# A nanobody against a putative quinol monooxygenase from Asaia

Target sequence: MRKRSDSGPSPKRRIFLSAKSCVSAIVTVADDHHSACCTLLRDIAVLARQDAGCLRFVVYEDRENRGRFAINEEWEDEVSLQHHLETDHVLKVFDEIGKLGGKIENMWCAIVE

Starting nanobody, numbered sequentially along the chain, as is the target: QVQLQESGGGLVQAGGSLRLSCVASGRTISNDLNVWFRQAPGKERKFVAAIIDRFTFYAESVKGRFTISRDNAKNTVHLQMNSLKPEDTAVYYCHSWDLSEGKKYWGKGTQVTVSS

Predicted structure:
């Protein structure tokens, strides 16, 4: 969801906010924690898709490495991603993955057009 | 050996400002989730502010008054604290979470005291 300040944005304003903000992350947990992590990531995907400006939020599990997950996110702009990252459900996911001894590798991306 | 060293604490009157610094040695912290926590006497350690990549986060009680930033060239995280209140009195701790390795590091803390 865009802020009210975007009522008819100018070309220059669009250029400053032109790139969608994307995240590509790998989450890895030990095999005996795979089920807990899967539930956690499924739950965050449901909540994240309701966050304003979420265009895509998909979770995959590596077929050959149980407990290794890819998360690909696409957000309307940086402001939308910032607000998503501030939510309680994101903070809780980071906390819970940490408790599982999980590893998180984030790539903060722009779309290659 | 990874170490986080806080500095910049001290005594200041209400309404004043302080700038805290956390210098890391032994590893680069620019890719970490870097956090400031604080602990008032007899209270639980509480979240103050965090930075990851270009994104910053603040506890509601400090929004608009505190600013977290990172100077990657100096391997340092800062907390600019303005409009200080007696309620901000606490030991402030620097925390770095290496998300890719699942490792967490803590500084020893720096005292901030805000007098009325």
């Amino acid at each position: 969801m865009r802020k009210r300040s975007d009522s008819g944005p100018s070309p220059k304003r669009r250029i400053f906010l032109s790139a969608k903000s994307c995240v590509s992350a790998i989450v890895t947990v030990a095999d005996d924690h795979h089920s807990a992590c899967c539930t956690l990531l499924r739950d965050i995907a449901v909540l994240a898709r309701q966050d304003a400006g979420c265009l895509r939020f998909v979770v995959y599990e590596d077929r050959e490495n149980r407990g290794r997950f890819a998360i690909n996110e696409e957000w309307e702009d940086e402001v939308s991603l910032q607000h998503h990252l501030e939510t309680d459900h994101v903070l809780k996911v980071f906390d819970e993955i940490g408790k599982l001894g999980g590893k998180i590798e984030n790539m903060w991306c722009a779309i290659v057009e | 050996q990874v170490q986080l060293q806080e500095s910049g604490g001290g005594l200041v009157q209400a309404g004043g400002s302080l700038r805290l610094s956390c210098v890391a040695s032994g590893r680069t912290i620019s890719n970490d989730l870097n956090v400031w926590f604080r602990q008032a006497p007899g209270k639980e350690r509480k979240f103050v502010a965090a930075i990851i990549d270009r994104f910053t986060f603040y506890a509601e009680s400090v929004k608009g008054r505190f600013t977290i930033s990172r100077d990657n060239a100096k391997n340092t995280v800062h907390l600019q604290m303005n409009s200080l209140k007696p309620e901000d009195t606490a030991v402030y701790y620097c925390h770095s979470w290496d998300l890719s390795e699942g490792k967490k590091y803590w500084g020893k803390g720096t005292q901030v005291t805000v007098s009325s």

None of these binders has been made or assayed; all structures and binding effects are predictions.

## 1. F55H and L99D

The substitution set F55H, L99D is predicted to fall far short of the template, the best design so far, here the starting sequence. In the template, the binder's F55 in CDR2 lies against target L81, Q82, L85 and W108, while its L99 in CDR3 contacts target F94 and I104. Both greasy side chains become polar, plausibly at a cost in desolvation, and no reliable complex emerges.

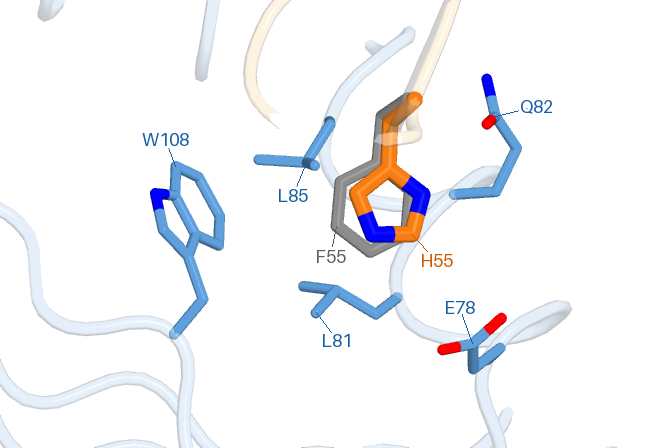
F55H laid onto the template's pose near target L81, L85 and W108, with the old side chain gray, the new one orange and target residues blue. Each close-up shows one of several predicted models, with close polar atoms joined by dashes; only those that persist from model to model count as bonds in the text.

## 2. F55H and S100F

Probably, F55H with S100F leaves the nanobody binding much less tightly. The binder's S100, whose backbone hydrogen-bonds to that of target I104, gains a bulky ring. The variant cannot be placed with confidence. Histidine at 55 is the recurring suspect, though it is never tried alone.

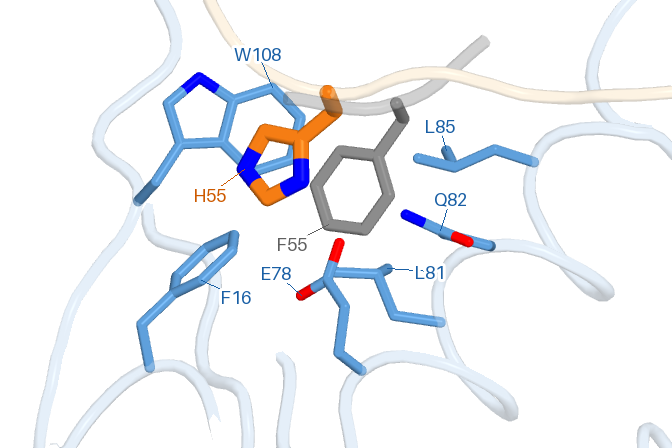
F55H among target L81, Q82, L85 and W108.

## 3. F55W and L99I

If tested, F55W with L99I should come out far behind the template. Both binder positions stay hydrophobic, yet the binding geometry is uncertain. Shape may matter too: tryptophan enlarges the ring beside target L81 and L85, and isoleucine moves a branch toward the backbone that pairs with target I104.

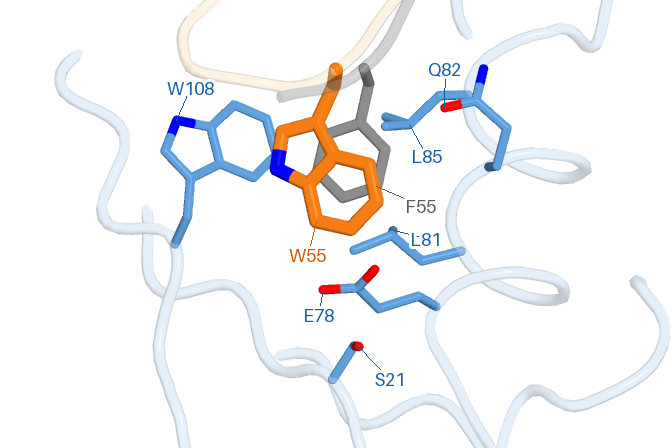
F55W beside target L81, L85 and W108.

## 4. F55V and T56E

The affinity of the F55V, T56E variant is estimated to be far lower than the template's, and no dependable pose is found. Valine may be too short to span target L85 and W108. The binder's T56, hydrogen-bonded through its backbone to target Q82, also becomes negative near an already acidic helix.

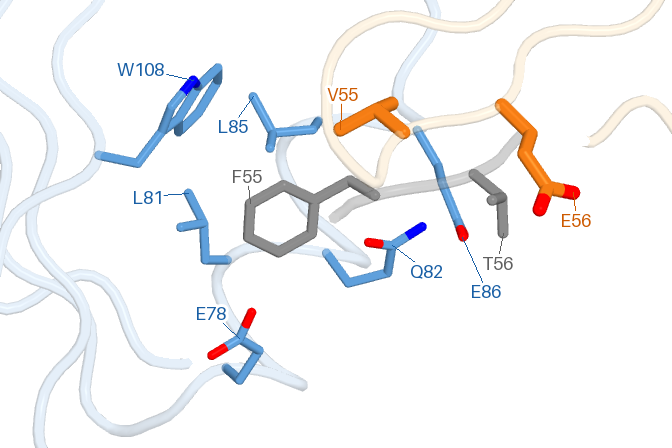
F55V and T56E with target Q82, L85, E86 and W108.

## 5. I52M and F55Y

The set I52M, F55Y is predicted to match the template. The binder's Y55 keeps the phenylalanine's contacts and adds packing and a hydrogen bond with target E78, while its R54 stops resting against that glutamate. M52 retains target W108 and reaches F94. A six-membered ring at 55 seems to preserve the fit, but the added contacts bring no net gain, and the template stays.

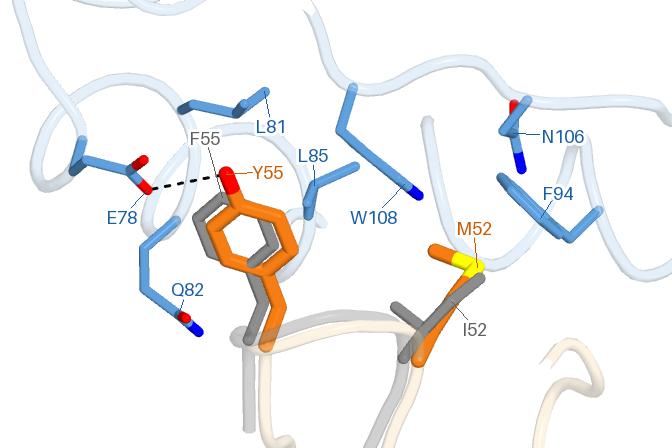
F55Y and I52M near target E78, L85, F94 and W108.

## 6. R54L and F55Q

R54L with F55Q probably weakens binding greatly. Leucine cannot make the salt bridge from the binder's R54 to target E78, and glutamine puts a flexible amide where the ring met a largely nonpolar patch. Without a credible pose, the two losses cannot be weighed separately.

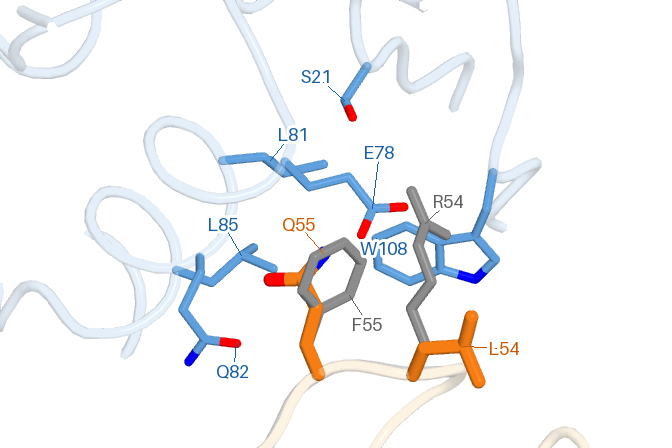
F55Q and R54L laid onto the template's pose near target E78, L81, L85 and W108.

## 7. D53E and R54K

In a test, D53E with R54K would be expected to trail the template. Both CDR2 substitutions conserve charge: E53 still touches target W108, and K54 still forms the salt bridge with target E78. The contacts do not explain the decline.

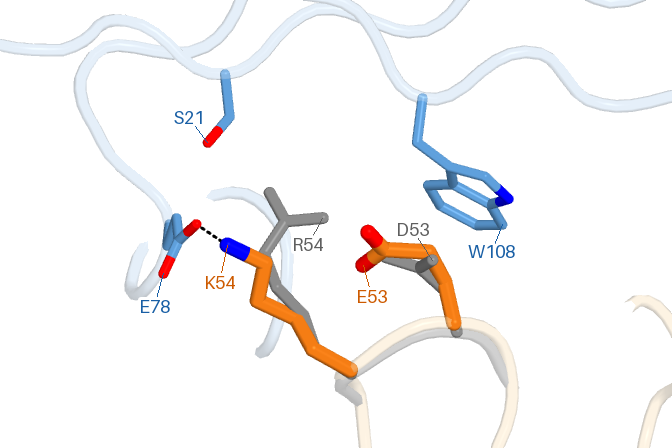
R54K and D53E with target S21, E78 and W108.

## 8. L33F and S100Y

The L33F, S100Y variant has a lower estimated affinity than the template. In CDR1, the binder's residue 33 trades target F94 for L91. Y100 keeps the backbone bond to target I104 and adds contact with E105. The binder's W97 shifts from target G98 to D95, and its E101 and K104 form salt bridges with target K103 and D95 respectively. The new pairings apparently fail to repay the disturbed packing along this helix.

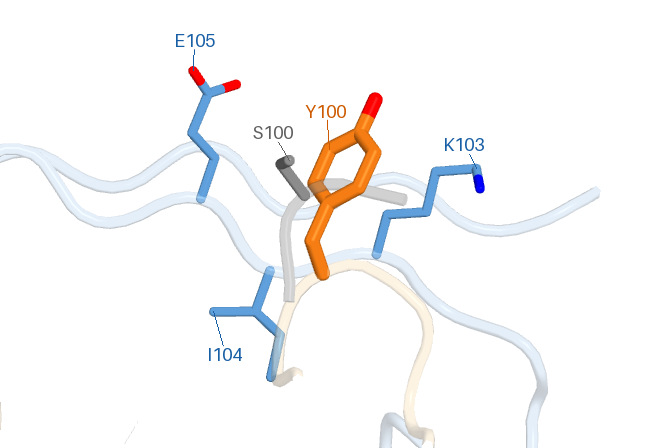
S100Y beside target K103, I104 and E105.

## 9. F57W and G102T

Together, F57W and G102T are predicted to underperform the template. W57 covers target L85 and E86 as the phenylalanine did. In CDR3, threonine turns a glancing approach into packing against target G101, G102 and K103, but the binder's S100 loses its backbone bond to target I104. The added bulk may push the loop off that strand.

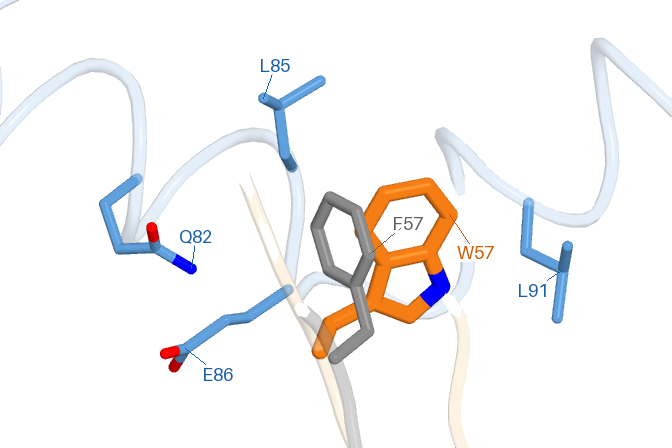
F57W near target Q82, L85, E86 and L91.

## 10. R54N and W97F

Most likely, R54N with W97F leaves binding much weaker, and no trustworthy complex is obtained. Asparagine removes the charge facing target E78. The binder's W97 lies over target F94 and G98, where glycine leaves room for a broad ring that phenylalanine may not fill. Either change could be responsible.

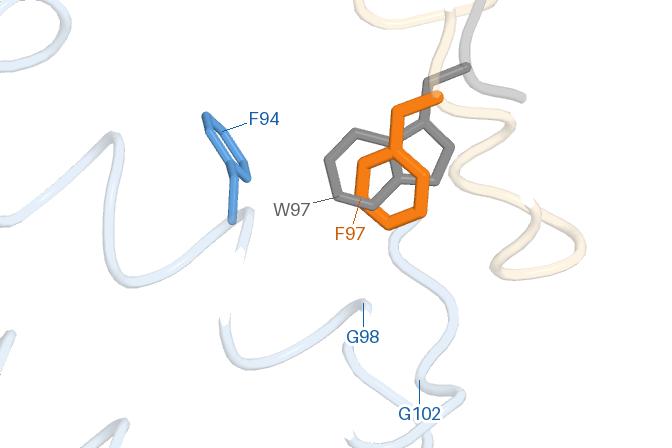
W97F with target F94, G98 and G102.

## 11. T56R and F57I

If assayed, T56R with F57I should come out ahead of the template. R56 keeps the backbone bond to target Q82, and I57 still meets target L85 and E86. The gains appear in the binder's framework, where F47 now contacts target L91 and K63 forms a salt bridge with target E86. A smaller residue at 57 may let the framework approach, and arginine may suit the acidic helix. Both substitutions enter the template.

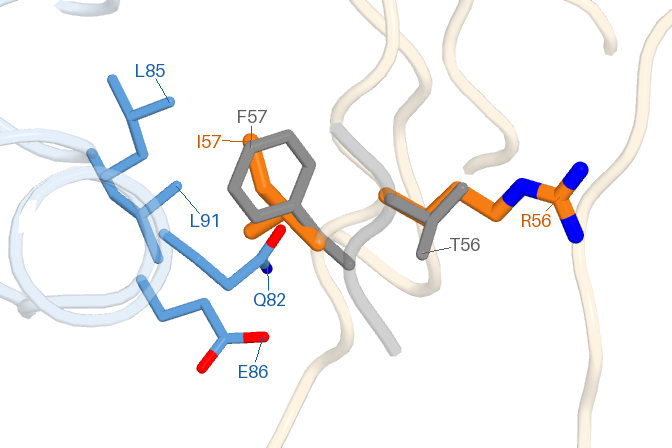
F57I and T56R near target Q82, L85, E86 and L91.

## 12. I57L and L99T

The estimated affinity of the I57L, L99T variant is close to the template's, so neither change is kept. L57 makes the same contacts as isoleucine. T99 gives up target F94 but keeps the backbone pairing with target I104 and adds a hydrogen bond to that backbone, while the binder's W97 also reaches I104. These gains may offset the lost packing; position 99 evidently tolerates some polarity and branching.

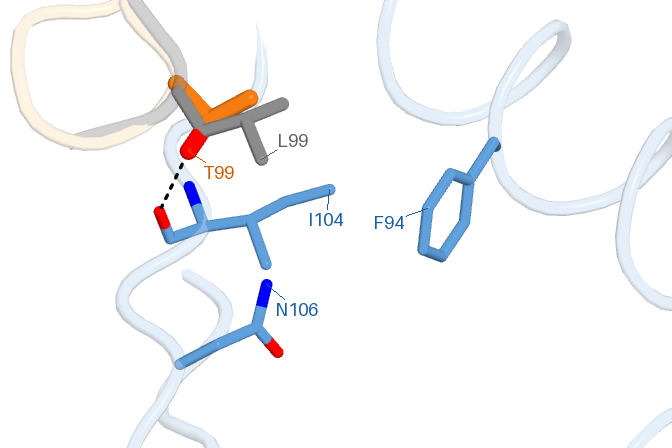
L99T beside target F94, I104 and N106.

## 13. F55A and E101D

The set F55A, E101D is predicted to rank far below the template, with no well-defined pose. The binder's E101 only grazes target K103, and aspartate keeps its charge. The likelier cause is alanine at 55, which removes the ring from the patch around target L81, L85 and W108.

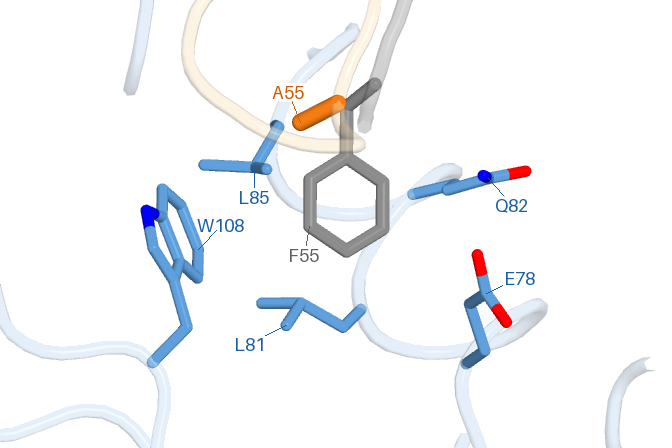
F55A among target L81, Q82, L85 and W108.

## 14. I52Y and G102Q

I52Y with G102Q probably leaves the nanobody binding far less tightly. Y52 contacts target F94 and W108 and hydrogen-bonds to N106; Q102 touches target G101 and bonds to the backbone of target G102. However, the binder's L33 loses target F94, and its R54 loses a hydrogen bond that the template makes to target S21. The larger side chains may win their contacts by displacing others.

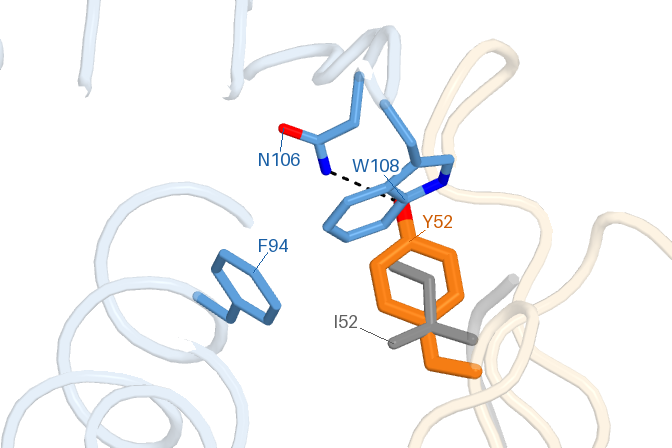
I52Y with target F94, N106 and W108.

## 15. D53A and L99I

Put to the test, D53A with L99I should finish far behind the template. Alanine trims a binder side chain that rests against target W108, and isoleucine reshapes the one facing target F94 and I104. The pose is unresolved. L99I again accompanies a large loss, but branching alone is a poor explanation, since threonine is tolerated.

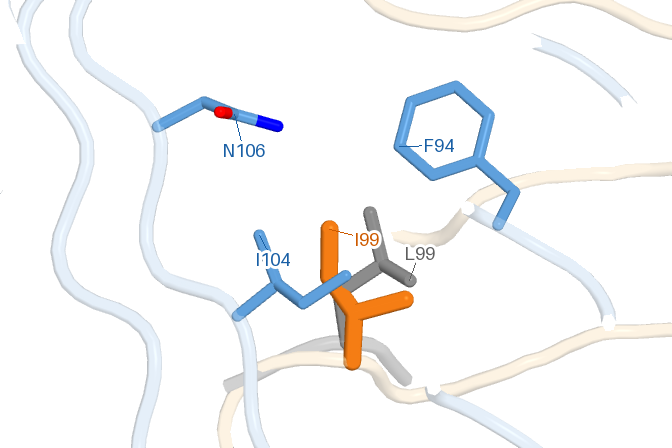
L99I near target F94, I104 and N106.

## 16. L33M and G102A

The L33M, G102A variant's affinity is estimated to be higher than the template's. Flexible M33 preserves the contact with target F94, A102 settles against target K103, and the binder's F55 extends its contacts to target E78. A methyl group at 102 may fill the available space without the crowding suspected for threonine and glutamine, although M33 could share the credit. Both are carried forward.

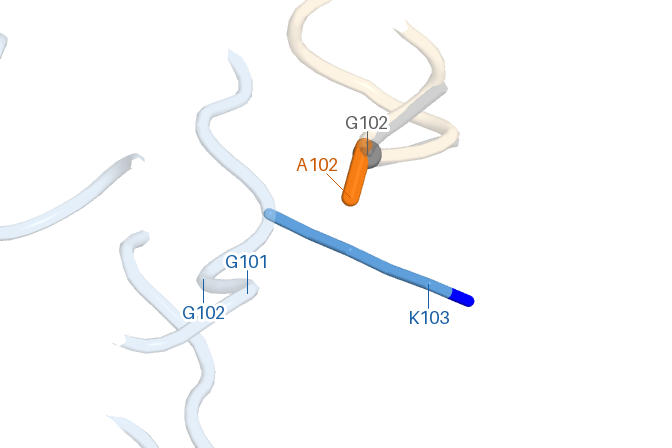
G102A beside target G101, G102 and K103.

## 17. I52L and K104Q

The set I52L, K104Q is predicted to outperform the template. L52 contacts target F94 and W108 just as isoleucine does in the template. The binder's Q104 replaces the lysine's simple contact with target G98 by a hydrogen bond to its backbone. That bond, or a subtly better leucine fit, may explain the gain. The variant becomes the template.

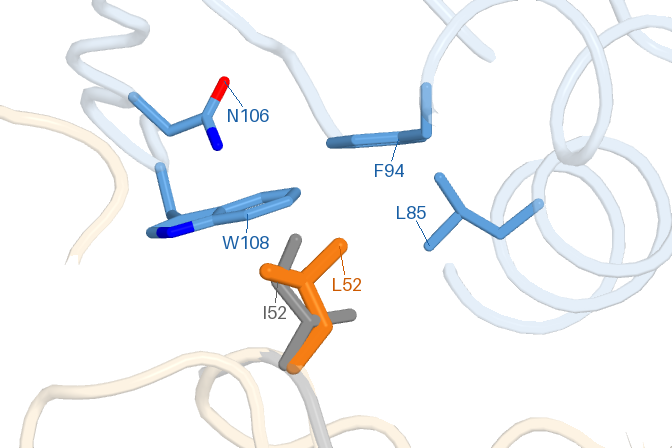
I52L among target L85, F94, N106 and W108.

## 18. L52S and R56H

In all likelihood, L52S with R56H makes binding much weaker, and the variant finds no convincing placement. Serine withdraws the binder's nonpolar contact with target F94 and W108, and histidine largely removes the positive charge at 56. Since uncharged threonine also supports the backbone bond to target Q82, serine is the stronger suspect.

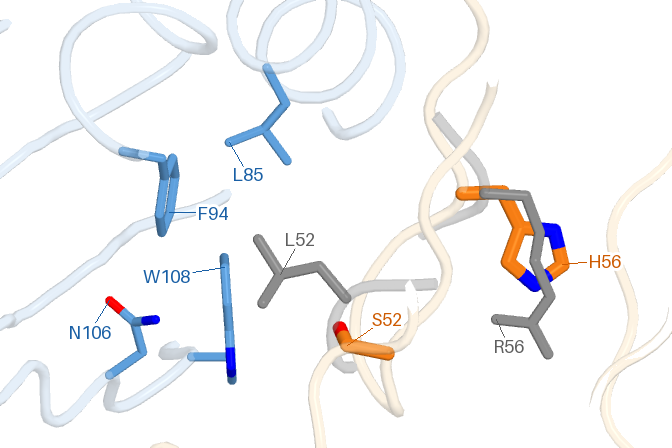
L52S and R56H laid onto the template's pose near target L85, F94 and W108.

## 19. R54S and Y58F

If tested, R54S with Y58F should come out level with the template. S54 makes no lasting contact, giving up the hydrogen bond to target S21 and the salt bridge with E78. F58 keeps the backbone bond to target E86. The binder's D53 gains a hydrogen bond to target W108, while its L52 loses F94. The salt bridge thus seems dispensable here, which casts suspicion on the partner substitutions in variants 6 and 10. The template is unchanged.

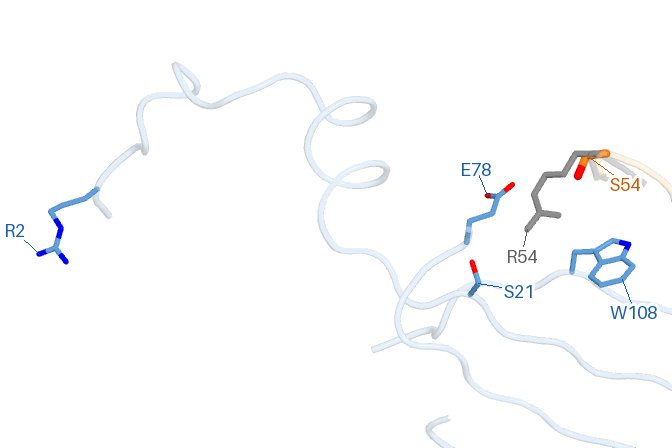
R54S with target S21, E78 and W108.

## What the target asks of a binder

The best design is variant 17, carrying L33M, I52L, T56R, F57I, G102A and K104Q. It is predicted to bind far better than the starting nanobody, with a confidently modelled interface.

Final sequence: QVQLQESGGGLVQAGGSLRLSCVASGRTISNDMNVWFRQAPGKERKFVAAILDRFRIYAESVKGRFTISRDNAKNTVHLQMNSLKPEDTAVYYCHSWDLSEAKQYWGKGTQVTVSS

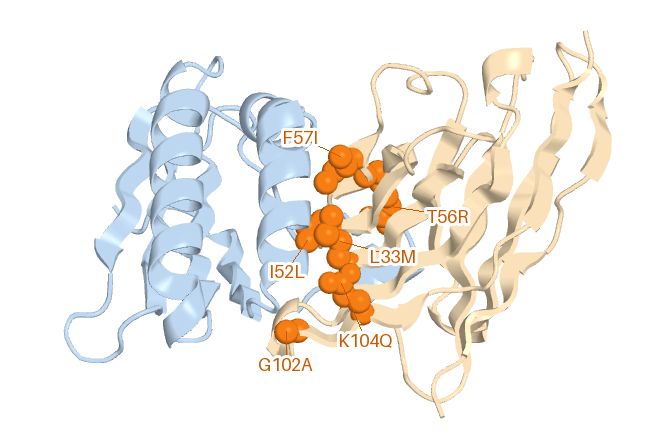
The final complex, with the target pale blue, the binder pale orange and side chains that differ from the start as orange spheres.

The predictions favor a hydrophobic center supported by backbone hydrogen bonds. Binder position 55 calls for phenylalanine or tyrosine against target L81, Q82, L85 and W108. Medium-sized nonpolar side chains suit 52, against target F94 and W108; 33, against F94; and 57, against L85 and E86. Arginine at 56 accompanies a predicted gain, and D53 is best left beside target W108, whereas R54 appears replaceable.

In CDR3, the models favor tryptophan at 97 over target F94 and G98, and leucine or threonine at 99, with the backbones of 99 and 100 paired to target I104. At the edge, they prefer a small alanine at binder position 102 and a hydrogen-bonding glutamine at 104.

Because every substitution comes paired with another, these assignments remain inferences. The predictions argue against losing or enlarging the six-membered ring at 55, placing serine or tyrosine at 52, putting aspartate or isoleucine at 99, and adding bulk at 100 or beyond alanine at 102. New contacts appear to help only when the central packing and backbone pairing survive.